# Substitutions in an antibody Fv against an Aureimonas killer protein

The binder covers a mostly helical surface of plasmid maintenance system killer, a protein from an unclassified Aureimonas. The patch mixes small hydrophobic side chains with asparagines and positively charged arginine.

Target sequence: MDIASIRHKALQDFAQTGRSKGLPGNLVGRLRNMLAYLNAIVTTEELKLPPNFGAHQLGGDRAGIWSLTLTKNWRMTFCINEALEIEDLDLEDYH

Starting antibody Fv: VH: EVQLVQSGAEVKKPGSSVKVSCKASGYTFTAYFINWVRQAPGQGLEWMGEILINIGLKFYAQKFQGRVTITADKSTSTAYMELSSLRSEDTAVYYCARDINLASDTRALDYWGQGTTVTVSS VL: DIQMTQSPSSLSASVGDRVTITCRISENVGNSLAWYQQKPGKAPKLLIYAADNLEDGVPSRFSGSGSGTDFTLTISSLQPEDFATYYCQHNRGIKLTFGQGTKLEIK

The two are predicted to dock like this:
């Protein structure tokens, strides 16, 4: 799926330049792999195939937002639009 | 079938630059990392860097930071590696290779170009 | 720095022999290890990924095992076309690192 927008500024810089300033150093390899996977898939059902991603949609005020597990304390979140593009890609700290 | 076809052999002088091409076919070019790996005569394999074509995400091995530039042209399905300030120790075979794009923390290079010999001599 | 040692550096064996090549890494890398075969004048060919997964089109006499720090490539019955140099590769985050190689010669 094409990644149409990235909300997290350090993640946007990472995706554009490969620079990891402002990202937790232990996440960089996993972020690279997740970005590659998201870019390669063509259907939303493929989000659930990796067993370690914990892919699910959020509820309540955040209904329809996807969440992937980076670590116990970190999530990658995004929406999928009607053109099957990833929007508002973000990193969230769940401490 | 997946194929990576590289540009031909080059002979270069010290201090010059070389740009090697890698044309991809048989898969969705923009969906995968292309990696660059070199092998000096009689020696092992050395990773240089990679690019994810669709978003232009690039990583370089620290040894080559500042001398290597990896680029791609989506319209021709071609990746490029440029190495500047060439030295005699840069004499090697240069390979492009596709990352297997697994949804895990593991990596592997599943398809390789035929290699491009670069000879640096005065 | 992570130390990576591939053993042996070279070996000779006969057709039909069982051959074992090892890769030892100074830190735990989980299953983040791949094996490649390279014949003279040719590009490397992926054999095994994620420690023990056989790449499509690779003969079933090749197998991988191990996790953490100790990994093994096994050829169960050596064939004449298996004369090559074999490399292990691990990844730590983004960087790929290759072993120094094992040259396998057929007696």
């Amino acid at each position: 799926m094409d990644i149409a927008s990235i909300r997290h500024k350090a993640l946007q810089d990472f995706a554009q330049t490969g620079r990891s300033k402002g990202l937790p150093g232990n996440l960089v390899g996993r972020l690279r792999n997740m970005l590659a996977y998201l870019n390669a898939i063509v259907t939303t059902e493929e989000l659930k195939l990796p067993p370690n991603f914990g892919a699910h949609q959020l509820g309540g005020d955040r209904a329809g937002i996807w969440s992937l597990t980076l670590t116990k304390n970190w999530r990658m979140t995004f929406c999928i639009n009607e053109a099957l593009e990833i929007e508002d890609l973000d990193l969230e700290d769940y401490h | 079938e997946v194929q990576l076809v590289q540009s031909g052999a080059e002979v270069k002088k010290p201090g010059s630059s070389v740009k090697v091409s890698c044309k991809a076919s048989g898969y969705t070019f923009t969906a995968y990392f292309i990696n660059w790996v070199r092998q000096a005569p009689g020696q092992g394999l050395e990773w240089m860097g990679e690019i994810l074509i669709n978003i232009g995400l690039k990583f370089y091995a620290q040894k080559f930071q500042g001398r290597v530039t990896i680029t791609a042209d989506k319209s021709t399905s071609t990746a490029y590696m440029e190495l500047s300030s060439l030295r005699s120790e840069d004499t090697a075979v240069y390979y492009c290779a596709r990352d297997i794009n697994l949804a895990s923390d593991t990596r592997a290079l599943d398809y390789w170009g035929q290699g491009t010999t670069v000879t640096v001599s005065s | 720095d992570i130390q990576m040692t591939q053993s042996p550096s070279s070996l000779s064996a006969s057709v039909g022999d069982r051959v074992t090549i090892t890769c030892r890494i100074s830190e735990n890398v989980g299953n983040s290890l791949a094996w490649y075969q390279q014949k003279p004048g040719k590009a490397p060919k992926l054999l095994i990924y994620a420690a023990d997964n056989l790449e499509d089109g690779v003969p079933s006499r090749f197998s991988g095992s191990g996790s953490g720090t100790d990994f093994t490539l096994t050829i169960s019955s050596l064939q004449p076309e298996d004369f090559a140099t074999y490399y292990c590769q691990h990844n730590r985050g983004i960087k790929l690192t290759f072993g120094q190689g094992t040259k396998l010669e057929i007696k």

Binder residues carry HC (heavy chain) or LC (light chain), and unprefixed residues are the target's. Numbering runs sequentially along each chain, without an antibody scheme. Every structure and outcome here comes from computation, not measurement. Each design is built on and compared with the best so far, called the parent.

## Design 1: isoleucine in place of HC Leu52, leucine in place of HC Phe59

HC Leu52 rests against Asn39, and HC Phe59 against Phe14, Gly18 and Arg32. The pair of substitutions is expected to weaken binding greatly. No reliable pose emerges, so blaming the lost aromatic ring is only a guess.

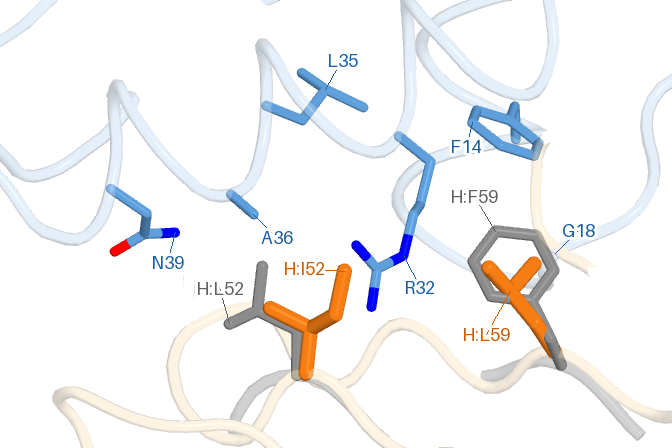
Leucine in place of HC Phe59 and isoleucine in place of HC Leu52, with old side chains gray, new ones orange, and target residues including Phe14, Arg32 and Asn39 blue. The close-ups each come from a single predicted structure, whose polar contacts are dashed; only those that persist from model to model count as bonds in the text.

## Design 2: arginine in place of HC Lys58, leucine in place of LC Gly93

HC Lys58 grazes Thr17 and Gly18, while LC Gly93 brushes Gly29. The predicted outcome, relative to the parent, is a wash, and the parent stays. Leucine also reaches Gly25, but both positions remain peripheral, probably explaining their tolerance.

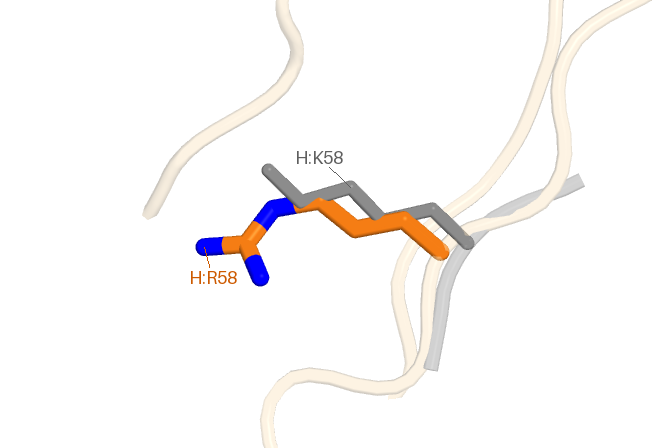
Arginine in place of HC Lys58, with no target residue close enough to draw.

## Design 3: asparagine in place of HC Ala31, leucine in place of HC Ile55 and HC Ile100, methionine in place of HC Leu57

HC Ala31 meets Ala40, and HC Leu57 meets Ala15. HC Ile55 skims Ala15 and Asn39, while HC Ile100 has no stable contact. With these substitutions in place, predicted binding rises sharply, and this becomes the parent.

HC Met57 nestles against Phe14, Ala15, Arg32 and Leu35, and backbone hydrogen bonds join it to Ala15 and HC Lys58 to Thr17. HC Leu55 reaches Ile3, HC Asn31 keeps Ala40, and HC Leu100 stays unengaged. Methionine's flexible, unbranched chain plausibly fits where leucine cannot, though its contribution is not isolated.

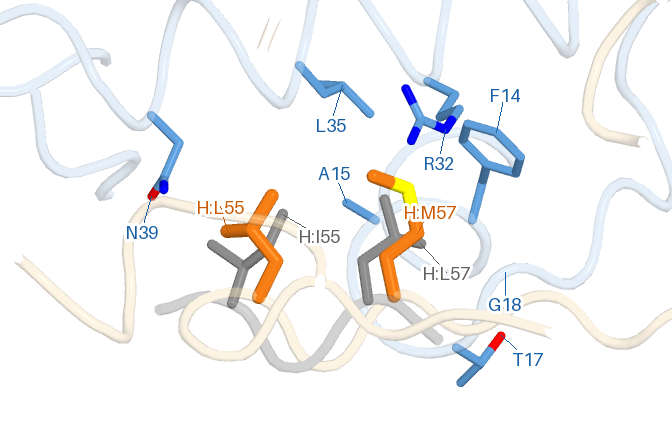
Methionine in place of HC Leu57 and leucine in place of HC Ile55, near Phe14, Ala15 and Leu35.

## Design 4: tryptophan in place of HC Phe33, aspartate in place of HC Glu50, arginine in place of HC Asn54, tyrosine in place of HC Ser104

HC Phe33 lies against Arg32 and Ala36, and HC Glu50 forms a salt bridge with Arg32. HC Asn54 hydrogen-bonds to Asn39, and HC Ser104 has a backbone hydrogen bond to Asn33. This binder is predicted to be a far weaker hit than the parent. It cannot be placed reliably; three bulkier residues and a shorter acid may spoil the fit.

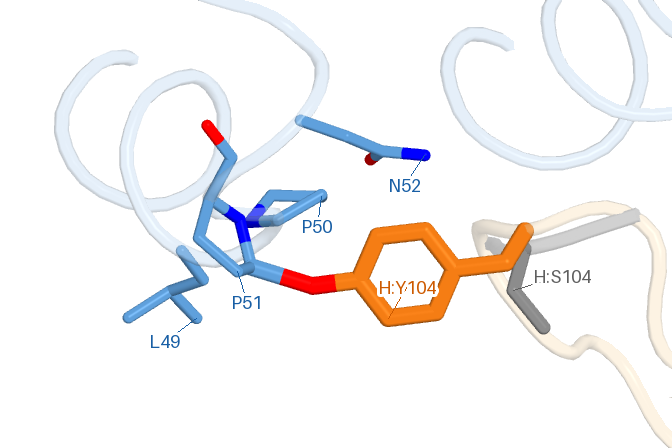
Tyrosine in place of HC Ser104, near Pro50, Pro51 and Asn52.

## Design 5: leucine in place of HC Met57, lysine in place of HC Arg107

HC Met57 occupies the patch around Phe14 and Leu35, while HC Arg107 presses against the like-charged Arg32. What this pair does is greatly reduce modelled binding. Lysine preserves the Arg32 contact, but leucine only skims the target, and the HC Lys58 bond to Thr17 disappears. Losing methionine is the likelier cause.

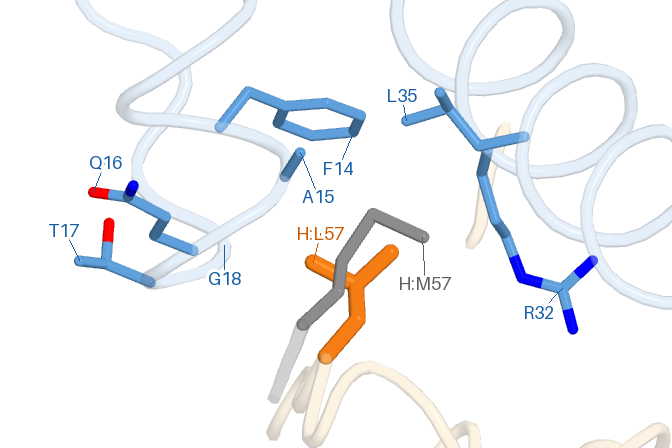
Leucine in place of HC Met57, near Phe14, Ala15 and Leu35.

## Design 6: glutamate in place of HC Asn54, isoleucine in place of HC Met57

HC Asn54 hydrogen-bonds to Asn39, and HC Met57 supplies hydrophobic packing and the Ala15 backbone bond. These substitutions are expected to weaken binding severely. The pose is uncertain, but an added charge and a shorter, branched side chain could each disturb the interface.

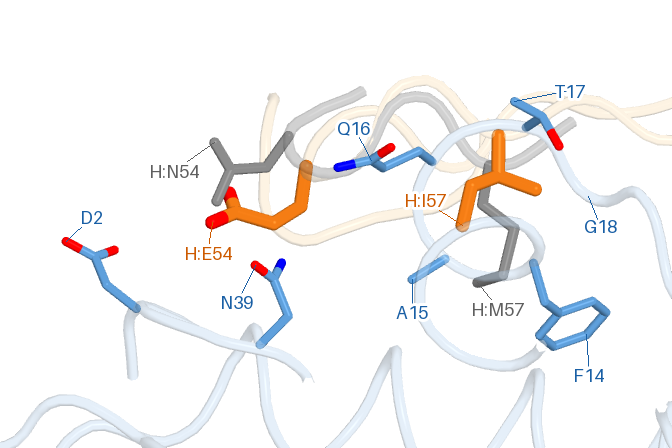
Isoleucine in place of HC Met57 and glutamate in place of HC Asn54, overlaid on the parent's pose near Ala15 and Asn39.

## Design 7: proline in place of HC Ile53, aspartate in place of LC Gly93

HC Ile53 has no lasting target contact, and LC Gly93 brushes Gly29. Against the parent, the computed outcome is a gain, and both substitutions carry forward.

Neither new residue engages the target steadily. HC Asn54 gains packing against Asn39, while HC Lys58 loses its Thr17 bond. Proline may stiffen CDR-H2 usefully, but the contacts give no clear explanation.

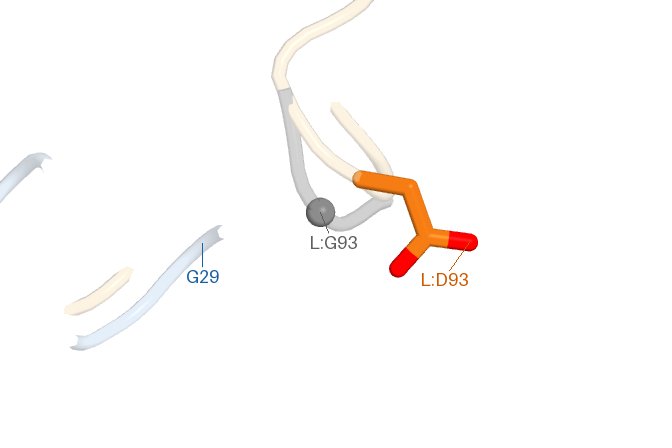
Aspartate in place of LC Gly93, near Gly29.

## Design 8: tryptophan in place of HC Glu50, serine in place of HC Leu52, tyrosine in place of HC Asn54, leucine in place of HC Phe59

HC Glu50 pairs with Arg32, HC Leu52 meets Ala36, HC Asn54 bonds to Asn39, and HC Phe59 covers Phe14, Gly18 and Arg32. With all four replaced, predicted binding falls steeply. No dependable pose results, perhaps because charge pairing, hydrogen bonding and packing are disturbed together.

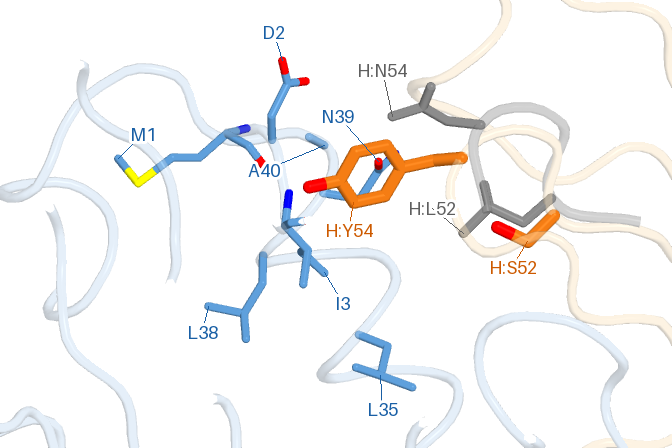
Tyrosine in place of HC Asn54 and serine in place of HC Leu52, overlaid on the parent's pose near Ile3 and Asn39.

## Design 9: phenylalanine in place of HC Leu55, asparagine in place of HC Gly56, leucine in place of HC Phe59 and LC Ile94

HC Leu55 meets Ile3 and Asn39, and HC Gly56 skims Ala15 through Thr17. HC Phe59 and LC Ile94 both touch Arg32, the latter also covering Val28 and Gly29. This binder is modelled as a much weaker hit than the parent.

The first two positions keep their contacts. However, HC Leu59 only grazes the ring's former partners, and LC Leu94 retains just Val28. Shape appears to matter as well as hydrophobicity.

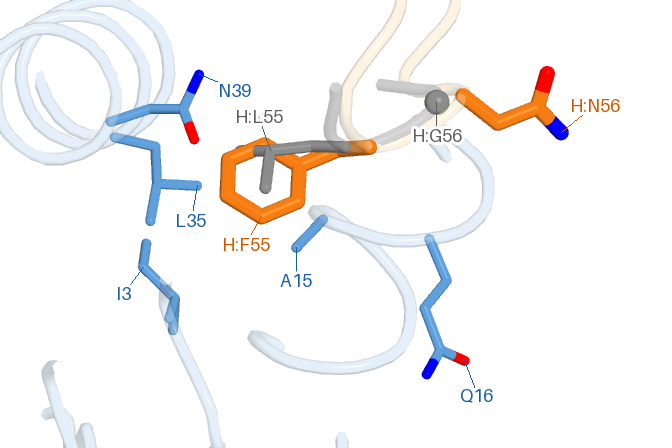
Phenylalanine in place of HC Leu55 and asparagine in place of HC Gly56, near Ile3, Ala15 and Asn39.

## Design 10: glycine in place of HC Lys58, isoleucine in place of HC Asn101, serine in place of HC Ala103, leucine in place of LC Ile94

HC Lys58 is peripheral and HC Asn101 unengaged, whereas HC Ala103 meets Tyr37 and Pro50, and LC Ile94 spans Val28, Gly29 and Arg32. What this set does is reduce predicted binding. HC Ile101 gains Asn33, but serine merely brushes Pro50, and leucine loses Gly29. The lost packing probably outweighs the gain.

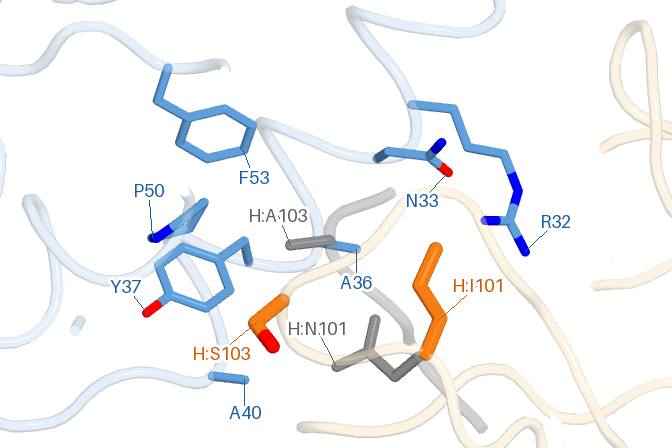
Serine in place of HC Ala103 and isoleucine in place of HC Asn101, near Asn33, Tyr37 and Pro50.

## Design 11: proline in place of HC Leu102, alanine in place of LC Ser32

Neither original residue touches the target consistently. The substitutions are expected to improve binding, and this becomes the parent. HC Pro102 settles on Ala40, and HC Ala103 trades Pro50 for Asn33 and Ala36. Proline may hold CDR-H3 against the helix, although the unengaged LC Ala32 could help indirectly.

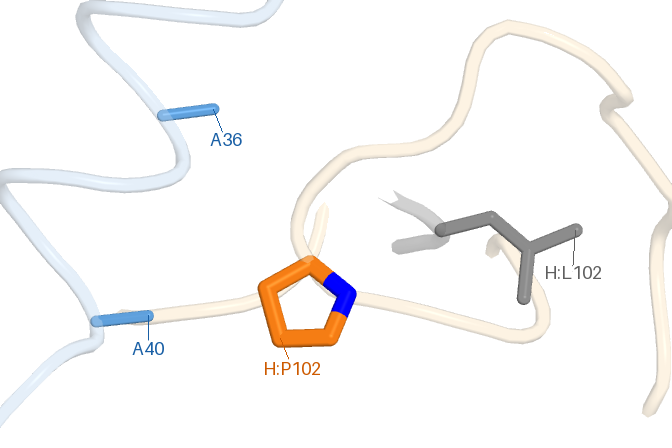
Proline in place of HC Leu102, near Ala36 and Ala40, with the old binder overlaid on the new pose.

## Design 12: aspartate in place of HC Phe33, asparagine in place of HC Lys58

HC Phe33 lies against Arg32, and HC Lys58 grazes Thr17 and Gly18. With this pair in place, computed binding falls sharply. Aspartate forms a salt bridge with Arg32, but the pose shifts: HC Met57 loses Phe14 and its Ala15 bond, and HC Asn31 loses a hydrogen bond to Asn39. Another charge pair apparently cannot compensate.

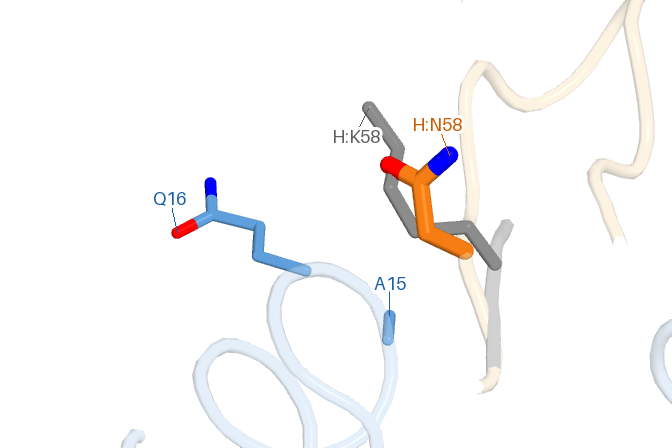
Asparagine in place of HC Lys58, near Ala15 and Gln16, with the old binder overlaid on the new pose.

## Design 13: isoleucine in place of HC Leu55 and HC Pro102, alanine in place of HC Asp99, threonine in place of LC Ile94

HC Leu55 meets Asn39, HC Pro102 meets Ala40, HC Asp99 pairs with Arg32, and LC Ile94 spans Val28, Gly29 and Arg32. The predicted outcome against the parent is a large loss. HC Ile55 moves to Ala15, while the salt bridge and the packing on Ala40 and Gly29 vanish from the other positions. Several losses probably add up.

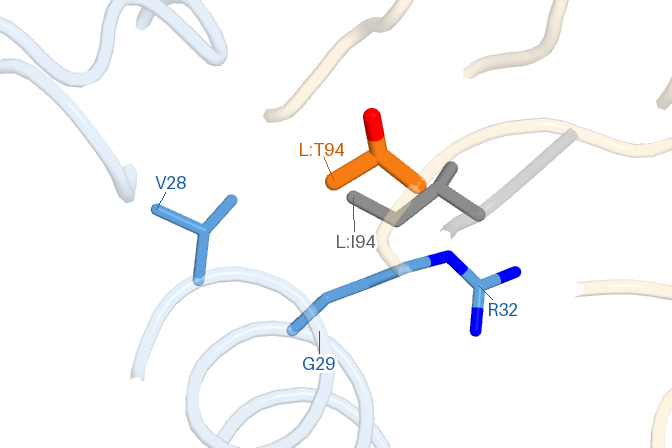
Threonine in place of LC Ile94, near Val28, Gly29 and Arg32.

## Design 14: glycine in place of HC Asn31, lysine in place of HC Asp99, tryptophan in place of HC Ala103, serine in place of HC Arg107

HC Asn31 engages Asn39 and Ala40, HC Asp99 and HC Arg107 adjoin Arg32, and HC Ala103 touches Asn33, Ala36 and Tyr37. This binder is predicted to be a weaker hit than the parent.

Glycine loses the Asn39 bond, tryptophan lies on Tyr37 and Ala40, and lysine puts positive charge beside Arg32. Removing HC Arg107 may partly offset that repulsion.

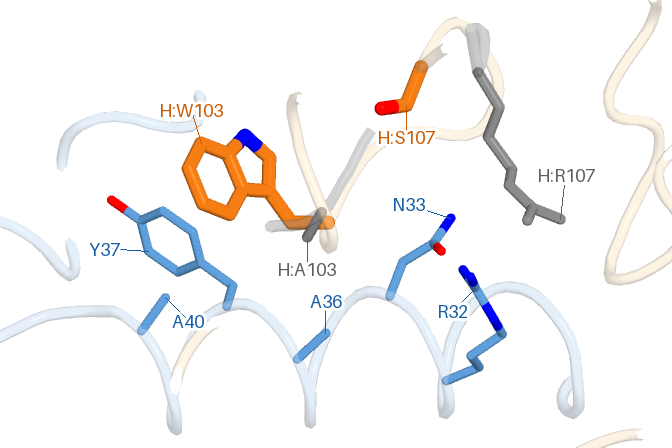
Tryptophan in place of HC Ala103 and serine in place of HC Arg107, near Arg32, Tyr37 and Ala40.

## Design 15: isoleucine in place of HC Phe59, histidine in place of HC Ser104

HC Phe59 covers Phe14, Gly18 and Arg32, while HC Ser104 now only brushes Asn33. What the pair does is cut predicted binding substantially. Isoleucine keeps only Arg32, histidine finds no steady partner, and hydrogen bonds to Ala15 and Asn39 disappear elsewhere. The ring may help seat the whole interface.

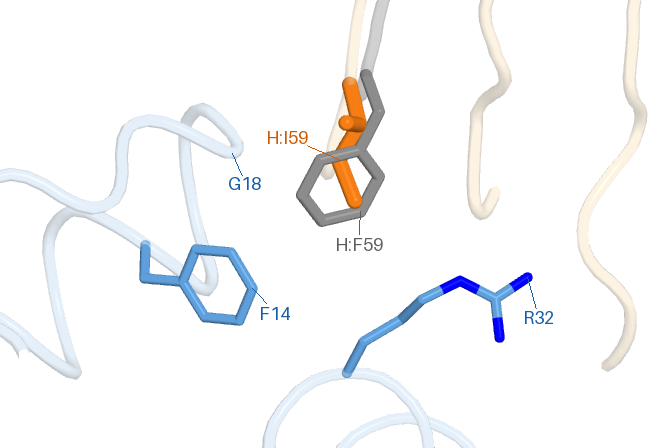
Isoleucine in place of HC Phe59, near Phe14, Gly18 and Arg32.

## Design 16: tyrosine in place of HC Asn31, glutamine in place of LC Ile94

HC Asn31 bonds to Asn39 and touches Ala40, while LC Ile94 covers Val28, Gly29 and Arg32. These substitutions are expected to weaken binding. Tyrosine loses the hydrogen bond, glutamine loses Arg32, and CDR-H3 packing loosens, any of which could contribute.

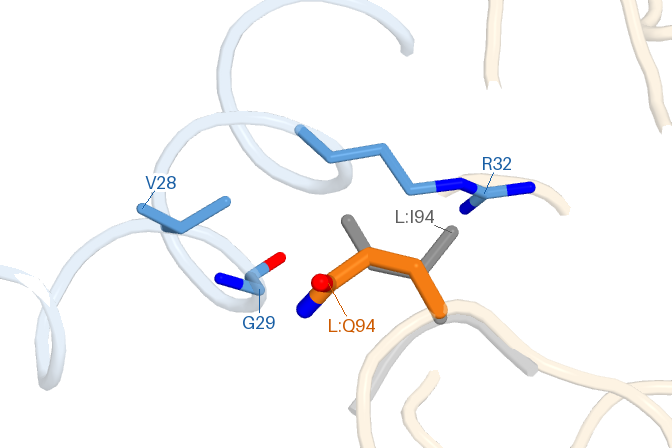
Glutamine in place of LC Ile94, near Val28, Gly29 and Arg32.

## Design 17: tyrosine in place of HC Phe33, arginine in place of HC Gly56, alanine in place of HC Phe59, threonine in place of HC Ser104

Both phenylalanines touch Arg32, while HC Gly56 and HC Ser104 make only glancing contacts. With these substitutions in place, modelled binding falls steeply. Tyrosine adds a hydrogen bond to the Arg32 backbone, but alanine has no steady contact, and bonds to Ala15 and Asn39 again disappear. Losing HC Phe59 is the likeliest cause.

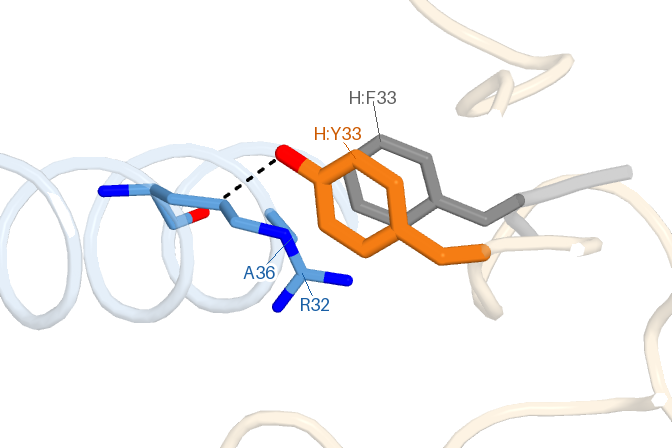
Tyrosine in place of HC Phe33, near Arg32 and Ala36.

## What this target wants from a binder

Design 11, which includes the substitutions of designs 3 and 7, is best overall. Its interface is confidently modelled, and its predicted binding is far better than the starting antibody's.

Final sequence: VH: EVQLVQSGAEVKKPGSSVKVSCKASGYTFTNYFINWVRQAPGQGLEWMGEILPNLGMKFYAQKFQGRVTITADKSTSTAYMELSSLRSEDTAVYYCARDLNPASDTRALDYWGQGTTVTVSS VL: DIQMTQSPSSLSASVGDRVTITCRISENVGNALAWYQQKPGKAPKLLIYAADNLEDGVPSRFSGSGSGTDFTLTISSLQPEDFATYYCQHNRDIKLTFGQGTKLEIK

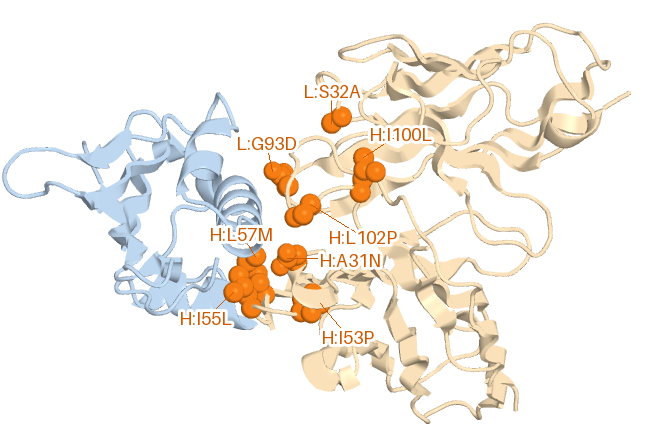
The whole final complex, with the target pale blue, the binder pale orange, and side chains differing from the start as orange spheres.

The predictions favor surrounding Arg32 with acids at HC Glu50 and HC Asp99, aromatic rings at HC Phe33 and HC Phe59, and branched hydrophobic packing from LC Ile94. They favor flexible HC Met57 against Phe14, Ala15 and Leu35, and small amides at HC Asn31 and HC Asn54 to hydrogen-bond with Asn39. Compact HC Pro102 and HC Ala103 appear to suit the helix from Asn33 to Ala40.

They disfavor aliphatic replacements for HC Phe59, branched replacements for HC Met57, removal of either acid, and trading established packing for an extra salt bridge. Because every design changes several residues, these preferences remain inferences, best supported at HC Phe59, where every replacement accompanies a large predicted loss.